Biochemist: The target is a PD(D/E)XK endonuclease domain-containing protein, and the binder is a 69-residue minibinder.

Target: MLKSQLFIQLVFFYIMGMNHNQKGCYAEYHFASTVIALGYNVSMPLLSASYYDCILEKDGKLFKIQIKYLGKDRTQRKNSIQITLRRTGLPSYEKKYVDYFALWDERNNGFFIIPNLGQTSLKLNPNGKYKENFNNFALIS

Starting binder: SEEEKEEIIRLVVEILKEKNEAMNKRFREAIREARRTGDKELAAQAFDELAEFQMQMVEIAKKILELLS

Here is the predicted structure of the unmutated complex.
Amino acid sequence: MLKSQLFIQLVFFYIMGMNHNQKGCYAEYHFASTVIALGYNVSMPLLSASYYDCILEKDGKLFKIQIKYLGKDRTQRKNSIQITLRRTGLPSYEKKYVDYFALWDERNNGFFIIPNLGQTSLKLNPNGKYKENFNNFALIS
Amino acid sequence: SEEEKEEIIRLVVEILKEKNEAMNKRFREAIREARRTGDKELAAQAFDELAEFQMQMVEIAKKILELLS
């Protein structure tokens, strides 16, 4: 009885982790597909020990890109999505380690392209402050 | 029974592993061909297929969680 209940809980936890990991992978692979289709090159680190997820080569320049999936697991979403860029107990992403954030908005089916200005969090609204950043890959320069 | 539930879950996990391995093999083959020919459209499509596969896995995981609840 207790072993079976623990086993079911472990499987449930494994599936929950797989679901979360797969959304992150989607955002990374979809970003790569998108920028390759735009004629740019992308390189992905073999190890995930760095602050960025890929290197974008555009017009002979290299840019460090951090990619995040903006979840929809929360019910009754407001007009804006709050995202935290700061790790608990750590400073924000240092500018030398990340040049841009590419934030996948599943609801609106696109990326917000955000320059790394040392922000610790962002409040994203498709009709707000960052509307000009939506799917605007030209900002990466 | 609890034994039957554990056997079903193990089978599902093996199927998911097989699907993941098959997708990764298709991706690597597509990328290898794209590199050989310089075909950026094939490379972009390979990444798009891999991305869409992740969402398929998310939907399968949701259905499994519903059945386990």

How does it sit?

Structural biologist: The structures, like every gain or loss in binding, are computed rather than measured. The binder's second helix lies along a mostly helical stretch of the target, with binder F47 against target Y29 and I36, and binder L65 against target F12, I15 and M16. Its first helix reaches the target's F7 and V11.

Biochemist: Each step changes the running best, initially this binder. What does V13->I + F47->Y + A61->N do?

Structural biologist: V13 has no steady contact, F47 rests on the target's Y29, A32, S33, I36 and M44, and A61 grazes its I15, M18 and N19. The variant comes out far ahead in the prediction and becomes the running best. I13 reaches target V11, Y47 keeps all but M44, and N61 meets target I15 while hydrogen-bonding to N19 and Q22. Pairing amides plausibly helps, though no change is isolated.

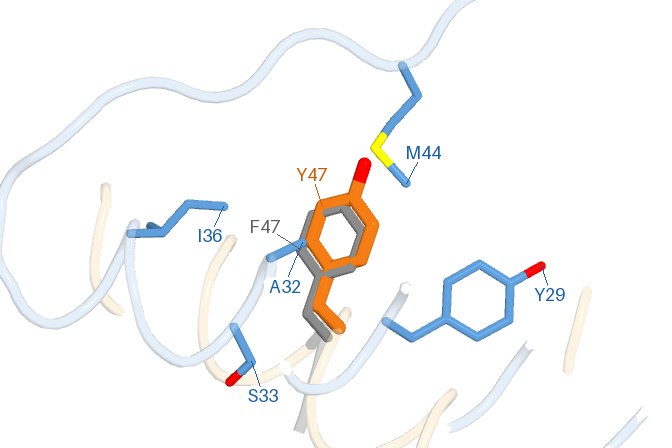
F47->Y beside target Y29, A32, S33, I36 and M44, with the old side chain gray, the new one orange and target residues blue. These views use one predicted model apiece and draw its polar contacts as dashes; the text follows the consensus of the predictions, so the two can differ.

Biochemist: And E2->M + Y47->E + L68->F?

Structural biologist: E2 brushes the target's S4 and I8, Y47 covers its Y29 to I36 patch, and L68 touches its I8, V11 and F12. This comes out far behind in the prediction, with no reliable placement. Replacing a ring with a charge on a largely nonpolar patch is a likely cause.

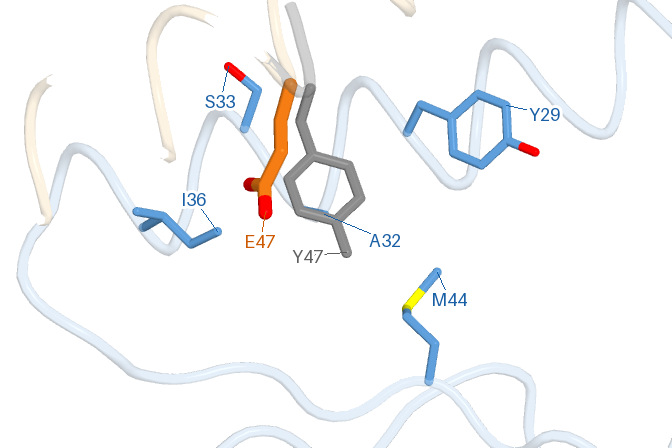
Y47->E, laid onto the earlier pose, near target Y29, A32, S33 and I36.

Biochemist: What about E3->D + E6->R + M55->L?

Structural biologist: E3 skims the target's S4, E6 hydrogen-bonds to that serine and touches target F7, and M55 leans on target Y26. In the prediction it comes out far behind, and its position is uncertain. Charge reversal at 6 or branching at 55 could disturb the fit.

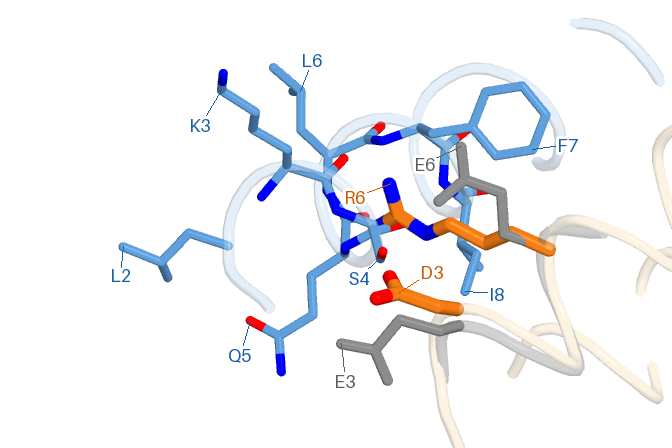
E6->R and E3->D, laid onto the earlier pose, near target S4 and F7.

Biochemist: Suppose we take R10->E + Y47->F.

Structural biologist: R10 lies against the target's F7, and Y47 against its Y29, A32, S33 and I36. The pair comes out behind in the prediction. E10 still touches F7, and F47 even regains target M44, so contacts don't explain it. The missing hydroxyl or the reversed charge may matter.

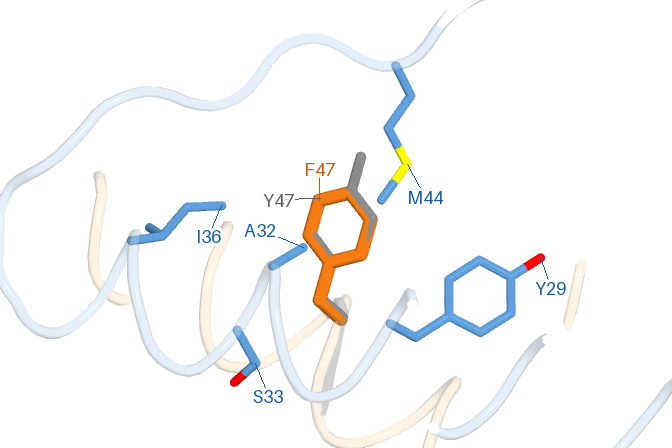
Y47->F among target Y29, A32, S33, I36 and M44.

Biochemist: How does E6->D + Q54->T fare?

Structural biologist: E6 meets the target's S4 and F7, while Q54 sits among its Q22, C25, Y26 and Y29. The variant comes out far behind in the prediction, without a dependable pose. Both replacements are shorter and less inclined to form helices, but their effects can't be separated here.

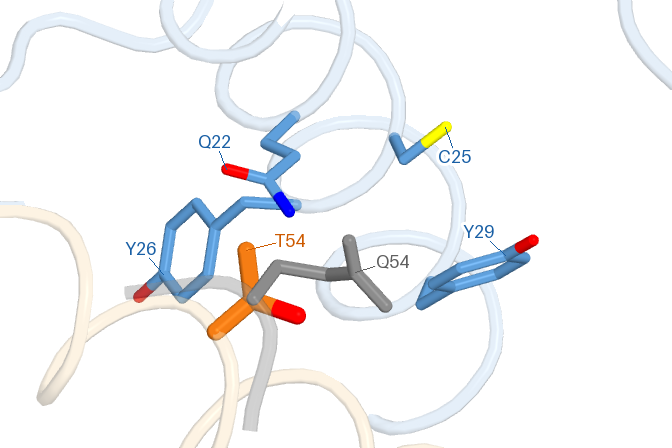
Q54->T, laid onto the earlier pose, by target Q22, C25, Y26 and Y29.

Biochemist: And L11->K + L50->I?

Structural biologist: L11 has no lasting target contact, and L50 rests on the target's Y29. This step comes out ahead in the prediction, so both changes carry forward. K11 stays clear of the target and I50 keeps Y29. With the partners unchanged, I can only suggest a closer fit against the ring or a more polar outer surface.

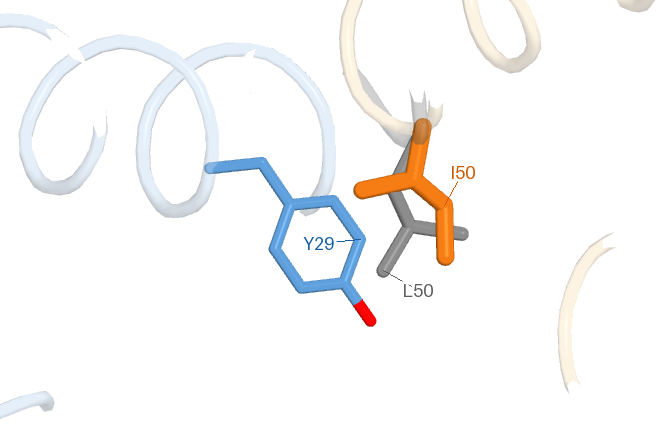
L50->I against target Y29.

Biochemist: What happens with R10->K + N61->I?

Structural biologist: R10 touches the target's F7, and N61 contacts its I15 and hydrogen-bonds to its N19 and Q22. The prediction has the pair coming out far behind. K10 lets go of F7. I61 touches target I15, M18 and N19, but its side chain cannot hydrogen-bond, and nonpolar packing probably doesn't compensate.

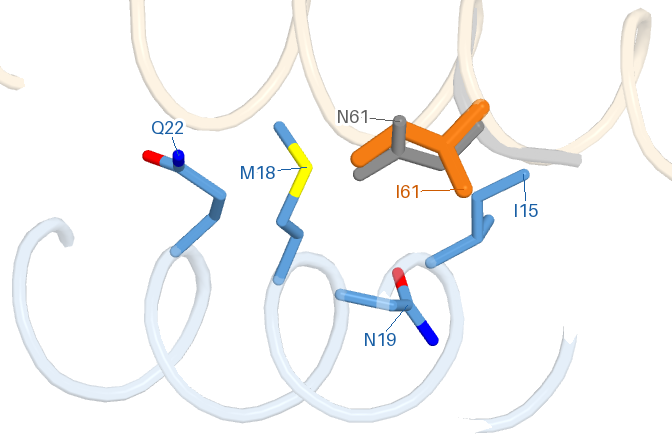
N61->I near target I15, M18, N19 and Q22.

Biochemist: Then A44->D + L65->E?

Structural biologist: A44 sits against the target's I36, its backbone hydrogen-bonded to target S33, and L65 covers target F12, I15 and M16. It comes out far behind in the prediction, with no convincing complex. Both changes bring carboxylates to greasy surfaces, where shedding water is probably costly.

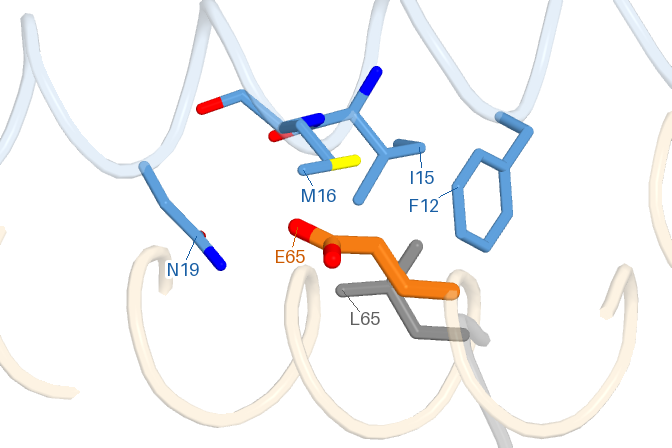
L65->E, laid onto the earlier pose, facing target F12, I15 and M16.

Biochemist: What of E6->L + A22->K + I50->H?

Structural biologist: E6 bonds to the target's S4 and touches its F7, binder A22 has no regular partner, and I50 meets target Y29. These come out behind in the prediction. L6 touches target F7 and I8 but loses S4, K22 touches nothing steadily, and H50 keeps Y29, joined by binder F27. Binder I9, R10 and I13 lose contacts with target V11 or F7, so the first helix may sit less well.

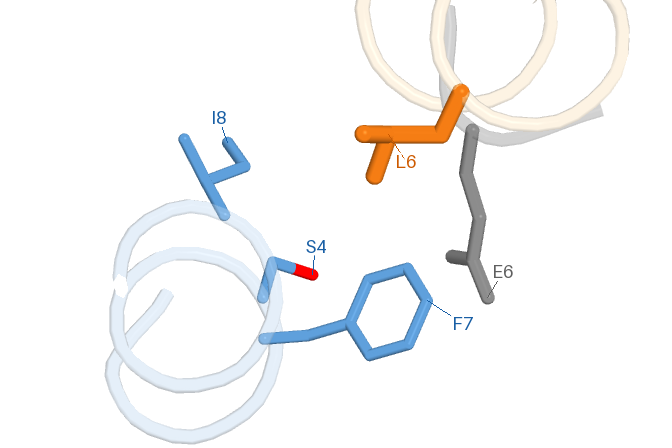
E6->L beside target S4, F7 and I8.

Biochemist: And K40->R + Q54->T + K62->E?

Structural biologist: K40 hydrogen-bonds to the target's N41 and G39 backbone, Q54 contacts its Q22, C25, Y26 and Y29, and K62 has no steady partner. Together they come out ahead in the prediction, giving a new running best. R40 bonds to target N41 and the backbones of I36 and Y40, as suits a guanidinium's multiple donors. E62 forms a salt bridge with target K23. These gains may offset T54 keeping only Q22 and Y26. Since threonine is tolerated here, E6->D becomes the likelier culprit in their earlier pairing.

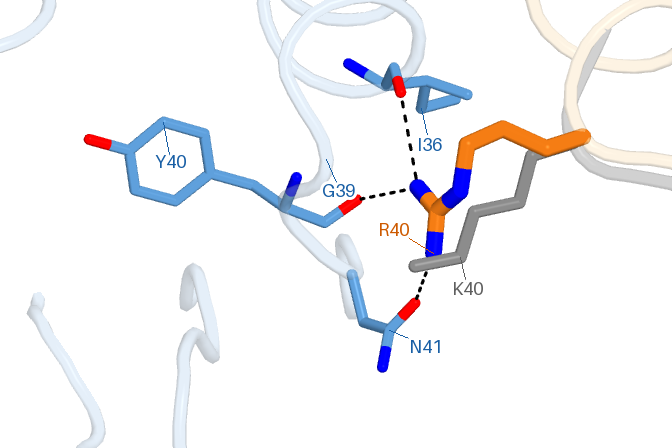
K40->R with target I36, G39, Y40 and N41.

Biochemist: How about E14->A + I50->H?

Structural biologist: E14 makes no steady contact, and I50 lies on the target's Y29. In the prediction, this comes out behind. A14 still has no partner, while H50 and binder F27 touch Y29. Histidine has now appeared in two setbacks, suggesting that an aliphatic side chain suits this ring better.

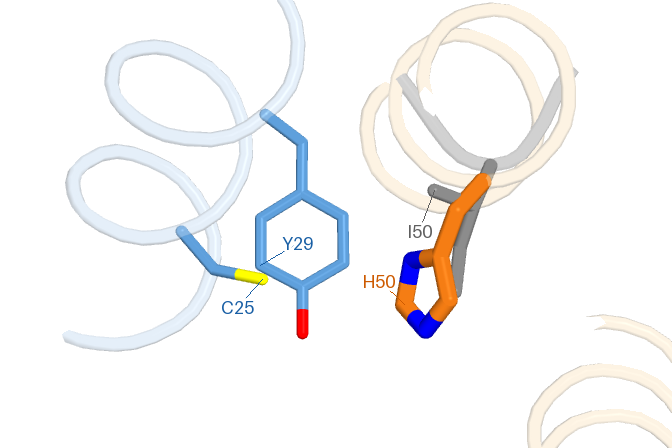
I50->H near target C25 and Y29.

Biochemist: What does A51->G + L68->F give?

Structural biologist: A51 nestles among the target's Y26, Y29 and H30, and L68 touches its I8 and F12. The result comes out behind in the prediction. G51 only grazes the tyrosines, and F68 keeps F12 alone, although binder E2 and I9 pick up target Q5 and I8. Glycine probably leaves a gap and loosens the helix, and phenylalanine may fit poorly.

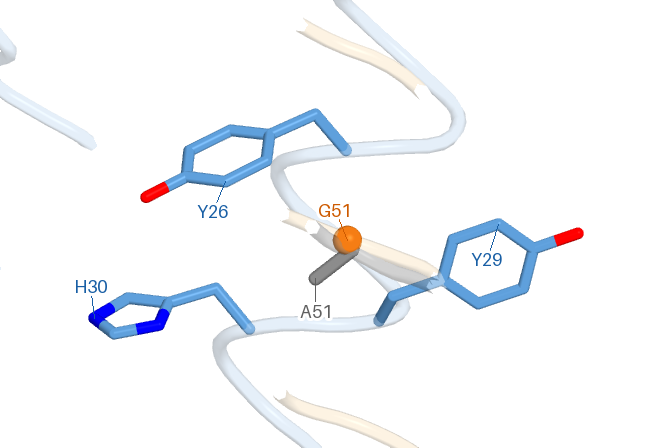
A51->G beside target Y26, Y29 and H30.

Biochemist: And E6->L + N61->L + L65->H?

Structural biologist: E6 touches the target's F7, N61 contacts its I15 and bonds to its Q22, and L65 spans its F12, I15 and M16. This combination comes out far behind in the prediction. L6 adds target I8, L61 meets I15, M18 and N19 without hydrogen bonding, and H65 loses I15. As with isoleucine, removing the amide at 61 is a plausible cost.

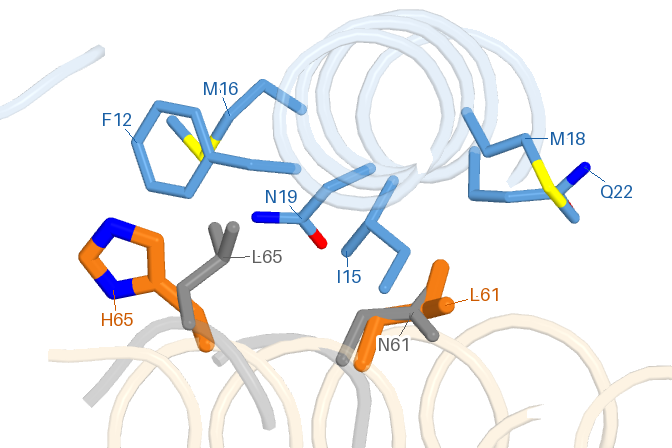
N61->L and L65->H near target F12, I15, M16, M18, N19 and Q22.

Biochemist: What about R10->W + M57->Q + L65->Q?

Structural biologist: R10 rests on the target's F7, M57 brushes its N19 and Q22, and L65 covers its F12, I15 and M16. The variant comes out about level in the prediction, so the running best stays. W10 keeps F7, Q57 hydrogen-bonds to Q22, and Q65 retains F12 and I15 but loses M16. Gains and losses may cancel, and a neutral polar residue seems tolerable at 65.

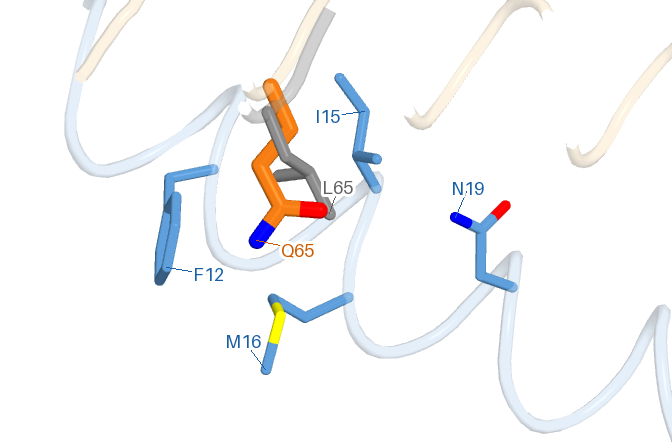
L65->Q by target F12, I15, M16 and N19.

Biochemist: Now A43->S + Y47->D + E62->K?

Structural biologist: A43 skims the target's I36, Y47 covers its Y29 to I36 patch, and E62 pairs with its K23. It comes out far behind in the prediction, and no pose is trustworthy. An acid again replaces the ring, and lysine would face another lysine, so either could be responsible.

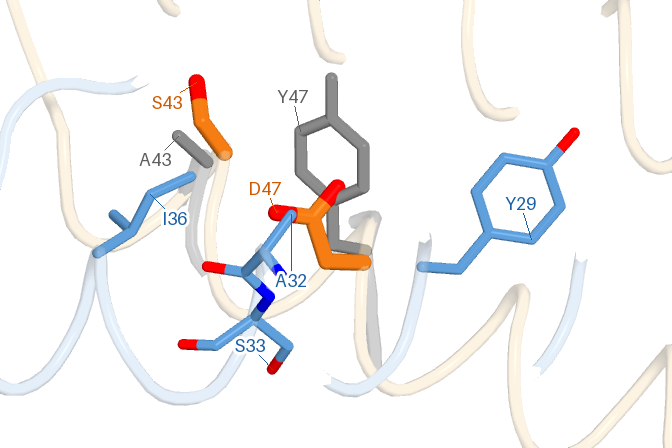
Y47->D and A43->S, laid onto the earlier pose, near target Y29, A32, S33 and I36.

Biochemist: And R10->H + D48->P + L65->F?

Structural biologist: R10 meets the target's F7, D48 grazes its S33, and L65 sits on its F12, I15 and M16. The prediction has these coming out far behind, with the placement unresolved. Proline likely disrupts the main binding helix, which makes the other changes hard to judge.

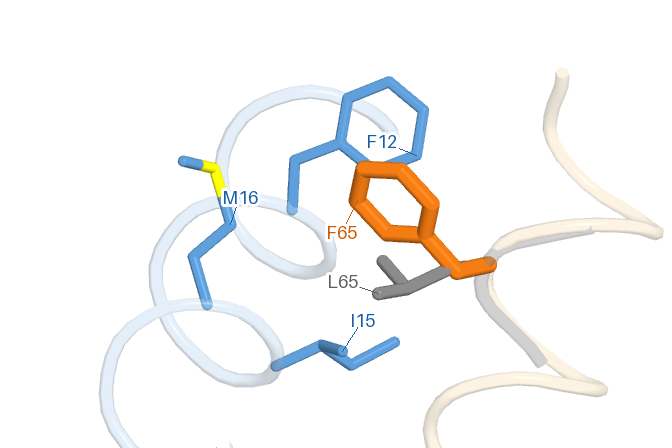
L65->F, laid onto the earlier pose, against target F12, I15 and M16.

Biochemist: What does R10->L + M57->E do?

Structural biologist: R10 lies on the target's F7, and M57 has only glancing contact with its N19 and Q22. This pair comes out ahead in the prediction and is kept. L10 stays on F7, and E57 hydrogen-bonds to Q22. Binder N61 gives up its own bond to Q22, while binder I13 gains target I15 and binder I9 loses target V11. Leucine on an aromatic ring and a carboxylate beside an amide are both plausible contributors.

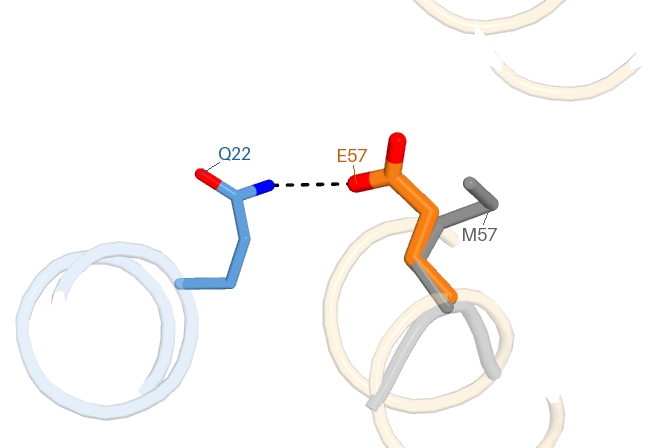
M57->E next to target Q22.

Biochemist: Which design is best overall?

Structural biologist: That one. It has a confidently modelled interface and comes out far ahead of the start in the prediction. It carries R10->L + L11->K + V13->I + K40->R + F47->Y + L50->I + Q54->T + M57->E + A61->N + K62->E.

Final binder: SEEEKEEIILKVIEILKEKNEAMNKRFREAIREARRTGDRELAAQAYDEIAEFTMQEVEINEKILELLS

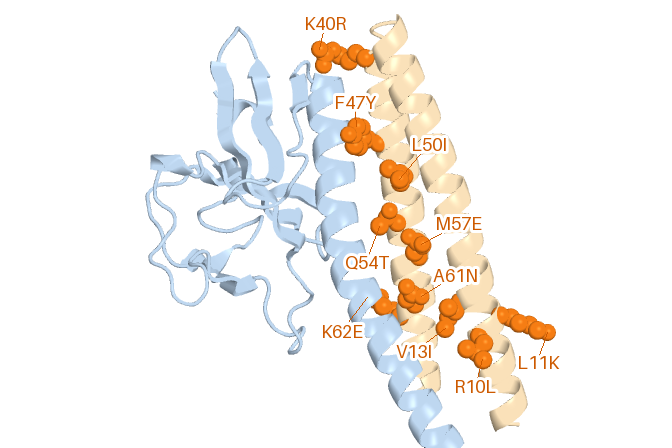
The whole final complex, with the target pale blue, the binder pale orange and side chains that differ from the start as orange spheres.

Biochemist: So what does this target want?

Structural biologist: The predictions favor an unbroken helix with nonpolar patches flanking a polar middle, though the changes came in groups, so individual preferences are inferences. At one end, binder Y47, I50 and small A44 and A51 cover the target's Y26 to A37 face, while binder R40 bonds to the adjoining backbone. In the middle, binder N61 and E57 offer hydrogen bonds to target N19 and Q22, and binder E62 pairs with target K23. At the other end, binder L65 and L68 cover the nonpolar surface around target F12. From the first helix, binder L10 and E6 meet target F7, with E6 also bonding to target S4.

The predictions argue against acids at binder positions 44, 47 and 65, aliphatic side chains at 61, histidine at 50, phenylalanine at 68, replacing E6, and glycine or proline within the binding helix.